The target is a glutaredoxin domain-containing protein from Gammaproteobacteria: MIEIWSKPNCVFCDKAEMLCKMKSLEYKKYMLDVDYSREDFMEKFPEARTFPQITMDGNYIGGFTELDAHLA

The starting binder is a nanobody of 123 residues: QVQLVETGGGLVQAGGSLRLSCVASGGISSIGDMGWFRQAPGKERDFVAGIDWYTGGTYYQDSVKGRFTISRDNAKNTVYLQMNSLKPEDTAVYYCKAVDGDYVLPEPGPGVWGRGTLVTVSS

Co-folded model of the target and the binder:
């Protein structure tokens, strides 16, 4: 299960979701200020500098670049 | 590229109010977050308040919560900072910052800065 912490107008958020769809992977997408707050994001991912942030089976893997590399 | 212009700075007595404006122009479709930072003399530039351009979600440094309100007018491509109950320690140059949707605003890093507007709070 891939989980994607996303926001609107985010190019790599869109790319991460598309990558999951193209590889037919099961995923959940959470949307900023709908499913979680900015404060929740910073608390969960205190060193994050970008969106999205991604977990796989509950384990932190990073952003889009890390997801892309993990699935290669 | 996006350009940011701040207005509304000035001299105000303690307890007073000011409203800062930041107008964005140019490549505004790429903006994700906008916000305000401030730099007092001899100090680093510190985060004050931010707003997600699309969701309208706001977030604040603890020291300004309850006194400052950030808001937006998407039709005017403008972000406002309403500053109430001003204190001498709020004296600083206030900078508007915008980042692309992929970036977290409060971090120093990629983004576009305005030139700043001086706010002076006298006792």
């Amino acid at each position: 299960m891939i989980e994607i912490w996303s926001k609107p107008n985010c190019v790599f958020c869109d790319k991460a979701e598309m990558l999951c769809k193209m590889k037919s992977l099961e995923y959940k997408k959470y949307m900023l200020d709908v499913d979680y707050s900015r404060e929740d994001f910073m608390e969960k991912f205190p060193e994050a500098r970008t969106f999205p942030q991604i977990t796989m089976d509950g384990n932190y893997i990073g952003g889009f670049t890390e997801l892309d590399a993990h699935l290669a | 590229q996006v350009q940011l212009v701040e207005t509304g700075g000035g001299l105000v007595q303690a307890g007073g109010s000011l409203r800062l404006s930041c107008v964005a122009s140019g490549g505004i479709s790429s903006i994700g977050d906008m916000g305000w930072f401030r730099q007092a003399p001899g100090k680093e530039r510190d985060f004050v308040a931010g707003i997600d351009w699309y969701t309208g979600g706001t977030y604040y440094q603890d020291s300004v919560k309850g006194r400052f309100t950030i808001s937006r007018d998407n039709a005017k491509n403008t972000v406002y900072l309403q500053m109430n109950s001003l204190k001498p320690e709020d004296t600083a140059v206030y900078y508007c910052k915008a980042v692309d949707g992929d970036y977290v605003l409060p971090e120093p890093g990629p983004g576009v800065w305005g030139r700043g507007t001086l706010v002076t709070v006298s006792s």

Numbering is sequential along each chain, with no antibody scheme. All structures and outcomes here come from computation, and none has been measured.

The site combines the target's loop residues K7, P8, N9, L32, D33 and A48 to F51 with its helical residues R38, F41 and M42. At the start, the binder's CDR1 backbone hydrogen-bonds to target N9, while binder D33 and D52 form salt bridges with target K7 and R38. CDR2 lies against target P8, N9, D33 and R38, and CDR3 pairs its backbone with that of target R49 and F51. Each candidate modifies the working design, the best one so far.

## Candidate 1

Four substitutions come together: S to E at position 30, D to G at 102, L to G at 105 and P to Y at 108. In predicted binding, they improve on the start, and this becomes the working design.

Binder G102 gives up the aspartate's contacts with target C10, V11 and F12 but keeps the backbone hydrogen bond to F51. Binder Y108 rests against target R49, where proline had no steady contact, and binder V104 gains contacts with target R38 and F41. Positions 30 and 105 remain peripheral. The flexible glycines may let CDR3 settle better, but no single substitution can take the credit.

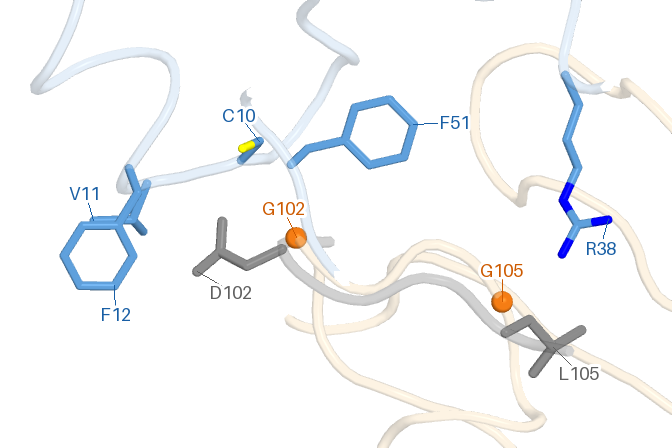
D to G at 102 and L to G at 105 near target C10, V11, F12, R38 and F51, with old side chains gray, new ones orange and target residues blue. Only one of the repeated predictions is pictured each time, with dashes for its possible hydrogen bonds; the description keeps to bonds found in a majority of the models.

## Candidate 2

With V to Q at position 104, the modelled interaction is greatly weakened. The valine nestles among target F41, M42, R49, T50 and F51, while its backbone bonds to R38 and R49. The glutamine variant cannot be placed reliably. A longer, polar side chain probably suits this largely hydrophobic patch poorly.

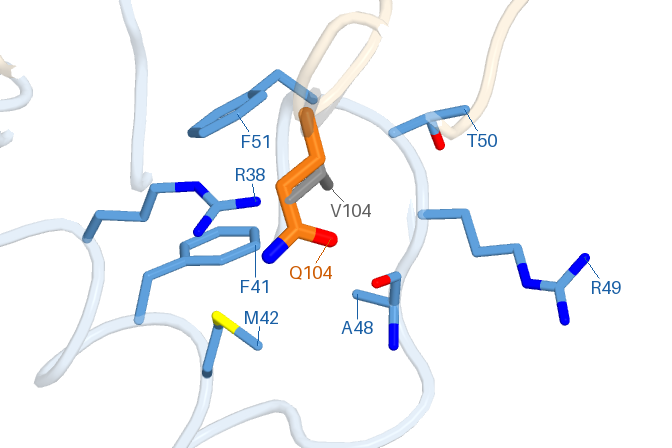
V to Q at 104 among target R38, F41, M42, R49, T50 and F51.

## Candidate 3

After Y to R at position 59, G to S at 102, G to H at 105 and Y to V at 108, the nanobody is expected to bind more loosely. The two tyrosines it loses lay against target R38 and R49. An arginine beside target R38 could be repelled, but with four changes and no dependable structure, the cause stays open.

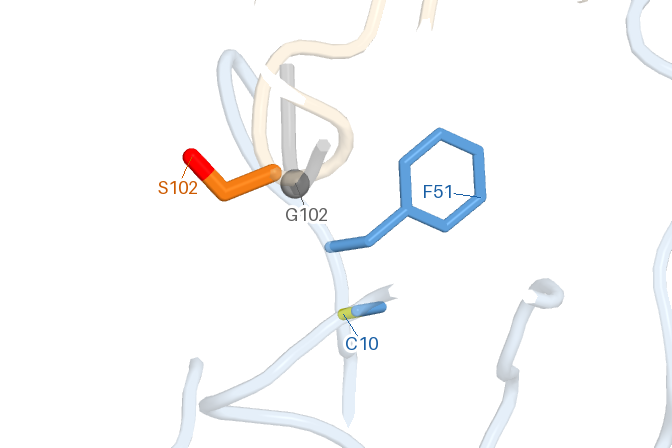
G to S at 102 near target C10 and F51.

## Candidate 4

Together, Y to G at position 54 and Y to N at 103 reduce predicted binding. Binder Y54 covered target P8 and N9 and hydrogen-bonded to N9, while binder Y103 leaned on target T50. Their smaller replacements only graze the target, and CDR1 loses its backbone bonds to target N9. Losing either ring could account for the decline.

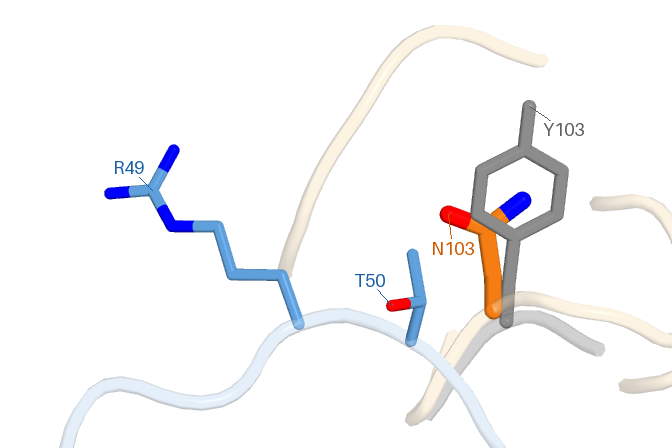
Y to N at 103 beside target R49 and T50.

## Candidate 5

T to V at position 55 is a step backward in computed binding. The threonine sits against target P8 and D33 and hydrogen-bonds to that aspartate. Valine has nearly the same shape, with a methyl in place of the hydroxyl. Although the variant's placement is uncertain, the comparison suggests that the hydrogen bond matters.

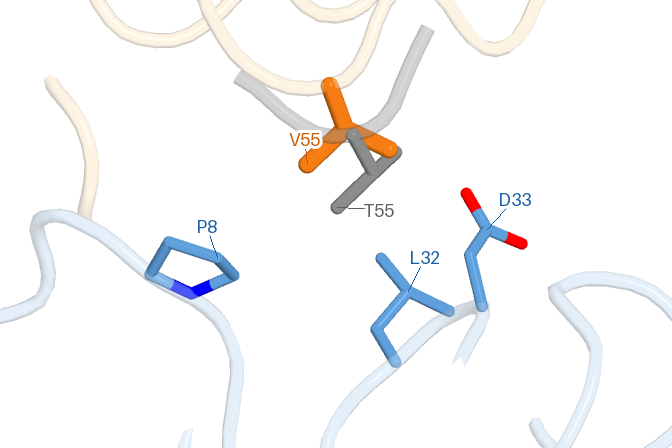
T to V at 55 near target P8, L32 and D33.

## Candidate 6

With G to I at position 102, the predicted interaction is strengthened, and the substitution joins the working design. Isoleucine keeps the backbone bond to target F51 and adds packing against target F12, while binder G101 regains a backbone bond to target K7. Pairing a hydrocarbon side chain with an aromatic ring plausibly contributes to the gain.

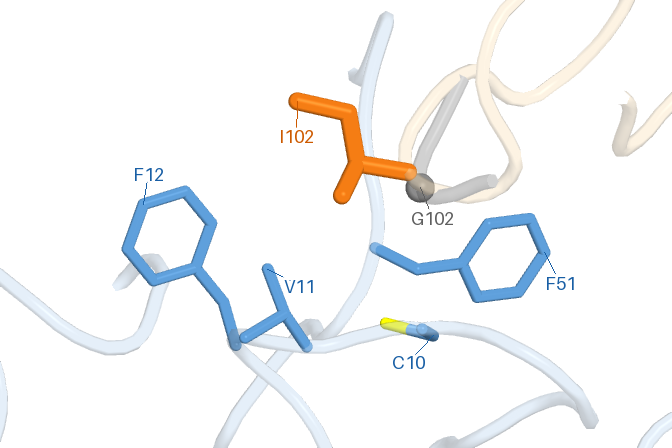
G to I at 102 beside target C10, V11, F12 and F51.

## Candidate 7

After D to E at position 33 and G to L at 101, the binder is predicted to hold less tightly. Both positions keep their bonds to target K7, and the leucine adds contact with target N9 and C10. However, binder S29 and I31 lose their backbone bonds to target N9, and binder Y54 leaves target P8. The leucine may crowd its neighbours, though the glutamate's share is unknown.

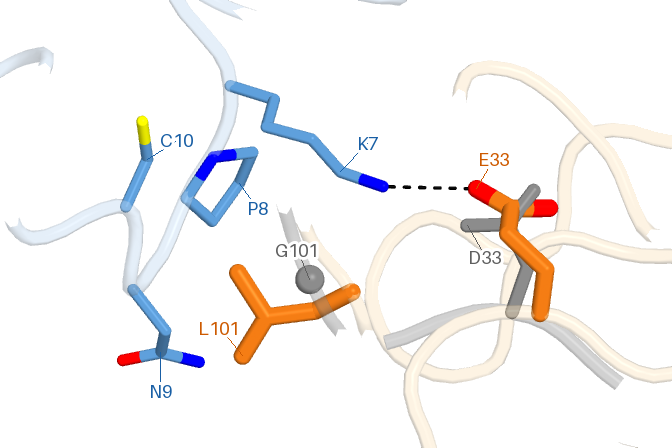
G to L at 101 and D to E at 33 near target K7, P8, N9 and C10.

## Candidate 8

I to L at position 31 leaves predicted binding about the same, so the working design keeps isoleucine. This position bonds to target N9 through its backbone, which either residue can supply. Binder S29 loses its own bond to that asparagine at little apparent cost.

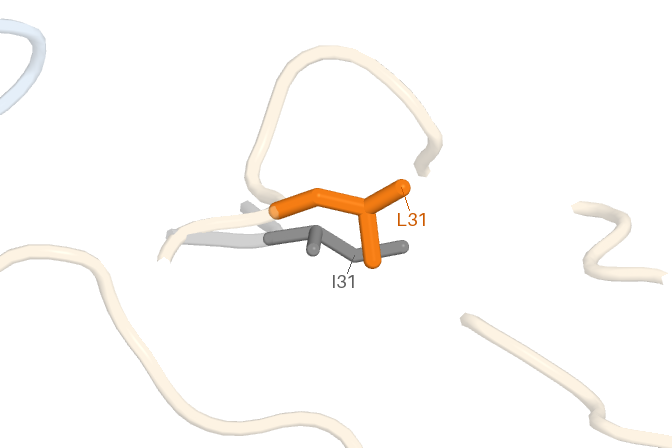
I to L at 31, with no target residue near enough to draw.

## Candidate 9

T to Y at position 55 is a large step backward in modelled binding, and no trustworthy complex emerges. Tyrosine has a hydroxyl, but carries it at the far end of a bulky ring. It probably cannot fit beside target P8 and reproduce threonine's bond to target D33.

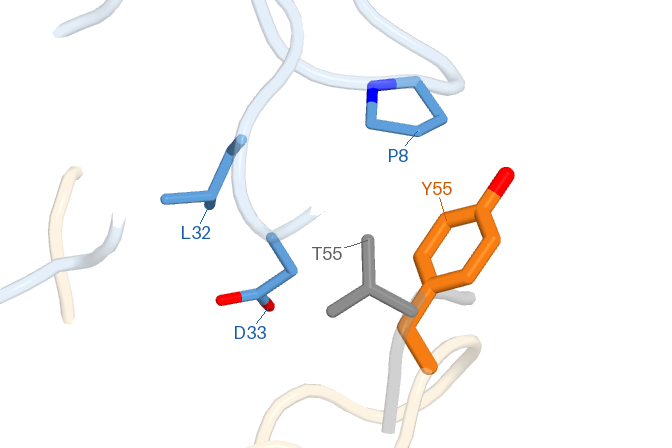
T to Y at 55 near target P8, L32 and D33.

## Candidate 10

With Y to A at position 108, the computed interaction is weakened. Alanine still touches target R49 and even gains a backbone hydrogen bond to it, but binder E107 loses its salt bridge to target R38. A methyl group likely makes a poor substitute for a broad ring against arginine.

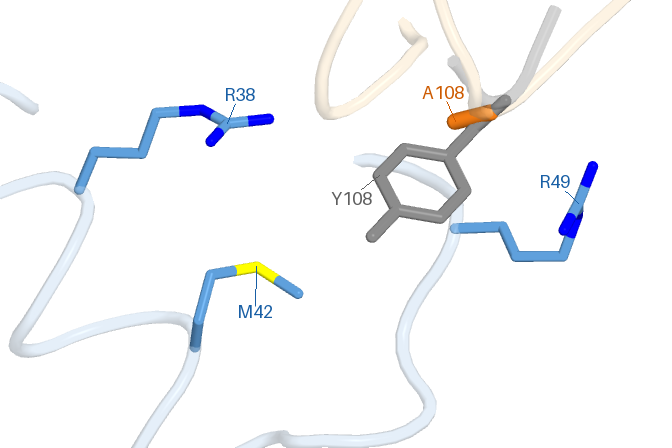
Y to A at 108 near target R38, M42 and R49.

## Candidate 11

After T to L at position 55, the nanobody is expected to bind far more loosely. Leucine touches target P8 and D33 and also reaches L32, but the hydrogen bond is gone. Next door, binder Y54 loses its packing against target P8 and its bond to N9. Across valine, tyrosine and leucine, losing threonine's hydroxyl seems costly, and adding bulk more so.

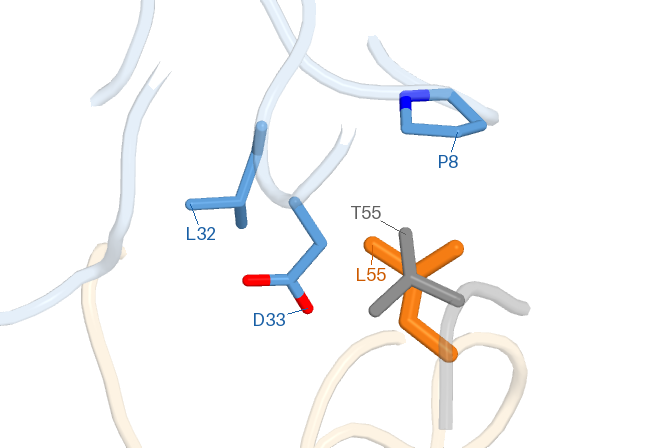
T to L at 55 near target P8, L32 and D33.

## Candidate 12

Y to I at position 59 with I to L at 102 sharply reduces predicted binding. The first removes the ring lying against target R38, and the second changes the branching of the side chain against target F12. The variant has no convincing docked structure, so the contacts cannot say which matters more.

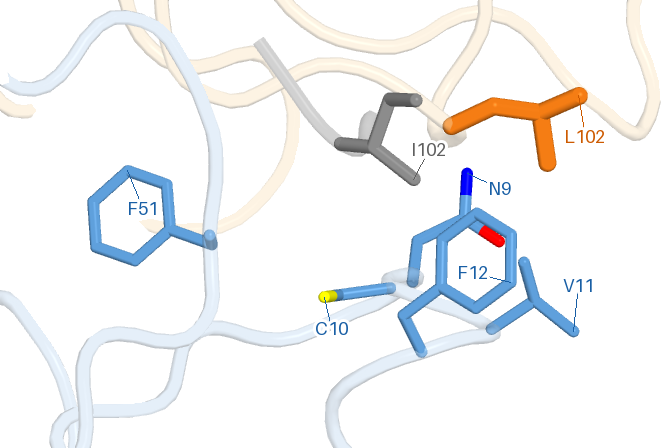
I to L at 102, overlaid on the earlier design's pose, near target N9, C10, V11, F12 and F51.

## Candidate 13

Y to L at position 108 falls behind the working design in predicted binding. Leucine still lies against target R49, so no lost contact explains the drop. Since alanine also falls short, the flat aromatic ring may be what counts, perhaps through a cation–π interaction with the arginine.

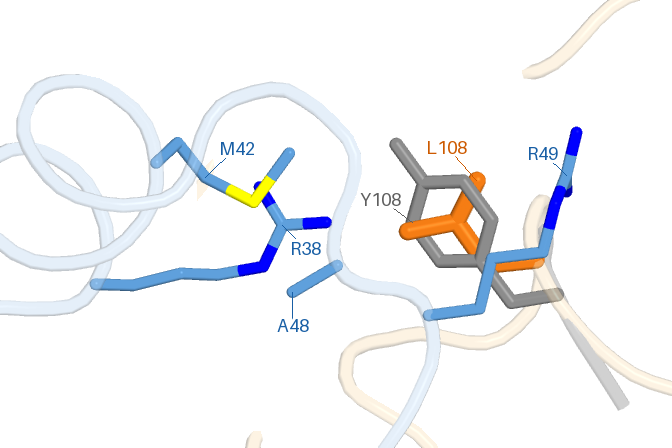
Y to L at 108 near target R38, M42, A48 and R49.

## Candidate 14

With D to W at position 33 and I to G at 102, the modelled interaction is strengthened, and both substitutions are carried forward.

Binder W33 trades a salt bridge with target K7 for packing against K7, L32 and R38. Lysine and arginine have long hydrocarbon stems that can support a large ring. Binder Y59 gains a hydrogen bond to target R38, while binder Y54 loses its hold on target P8 and N9, and position 102 no longer reaches target F12. Because isoleucine outperformed glycine in candidate 6, tryptophan is the likelier source of the gain, but it is not tested alone.

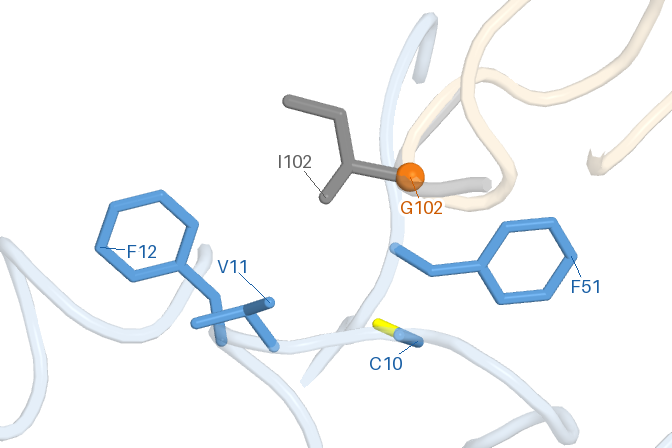
I to G at 102 near target C10, V11, F12 and F51.

## Candidate 15

After I to L at position 31, the nanobody is predicted to bind more tightly, and leucine enters the working design. The backbone bond to target N9 persists and binder E107 loses its salt bridge to target R38, so the contacts do not explain the gain. The same substitution was neutral in candidate 8, which suggests that its effect depends on the surrounding sequence.

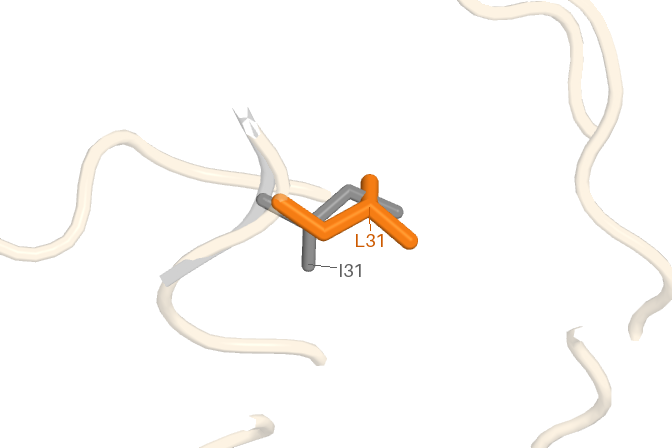
I to L at 31, with no target residue within drawing distance.

## Candidate 16

G to P at position 32, D to S at 52, Y to F at 54 and Y to H at 108 together greatly reduce computed binding. Serine cannot keep binder D52's salt bridge to target K7, and proline may distort CDR1 near target N9. The other two alter the rings against target P8 and R49. Without a reliable model of the complex, these effects cannot be separated.

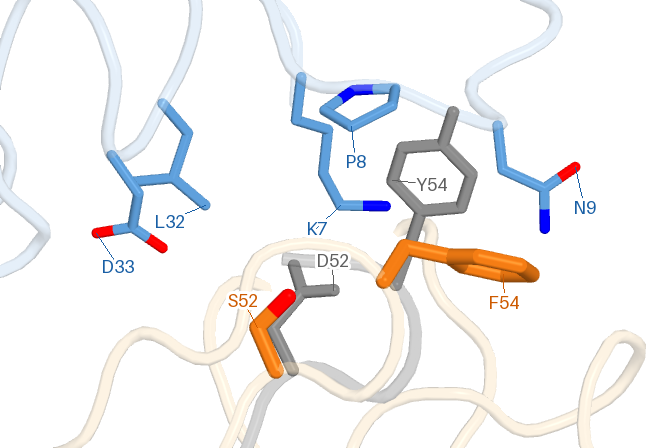
Y to F at 54 and D to S at 52 near target K7, P8, N9, L32 and D33.

## The resulting design

Candidate 15 is the best overall, with a confidently modelled interface and far better predicted binding than the start. It carries E30, L31, W33, G102, G105 and Y108.

Its sequence is: QVQLVETGGGLVQAGGSLRLSCVASGGISELGWMGWFRQAPGKERDFVAGIDWYTGGTYYQDSVKGRFTISRDNAKNTVYLQMNSLKPEDTAVYYCKAVDGGYVGPEYGPGVWGRGTLVTVSS

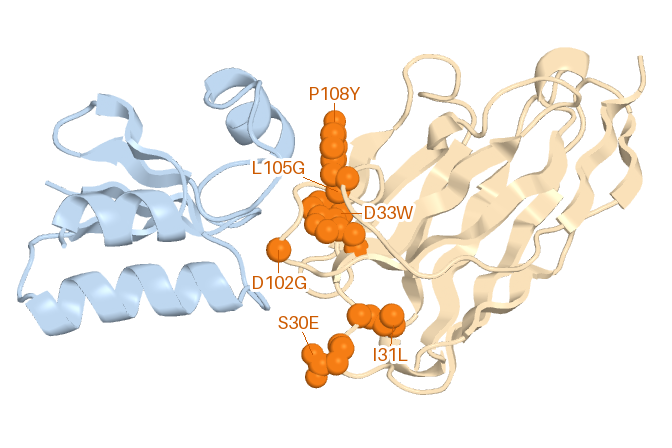
The whole final complex, with the target pale blue, the binder pale orange and side chains that differ from the start as orange spheres.

The predictions favor a compact hydrophobic valine at binder position 104, among target F41, M42 and F51, with the CDR3 backbone bonded to target R49 and F51. They favor threonine's small size and hydroxyl at 55, facing target D33, and tyrosine's ring at 108, against target R49. Single substitutions support all three.

Evidence from combined changes points, less firmly, to binder W33 and Y59 around target R38, binder D52 opposite target K7, and tyrosines at 54 and 103. Position 102 keeps its backbone bond as either glycine or isoleucine, and leucine at 31 helps only in the later background.

The predictions argue against a long polar residue at 104, a nonpolar or bulky one at 55, and an aliphatic replacement at 108. They also caution against adding a contact at the expense of the existing ones around target P8 and N9.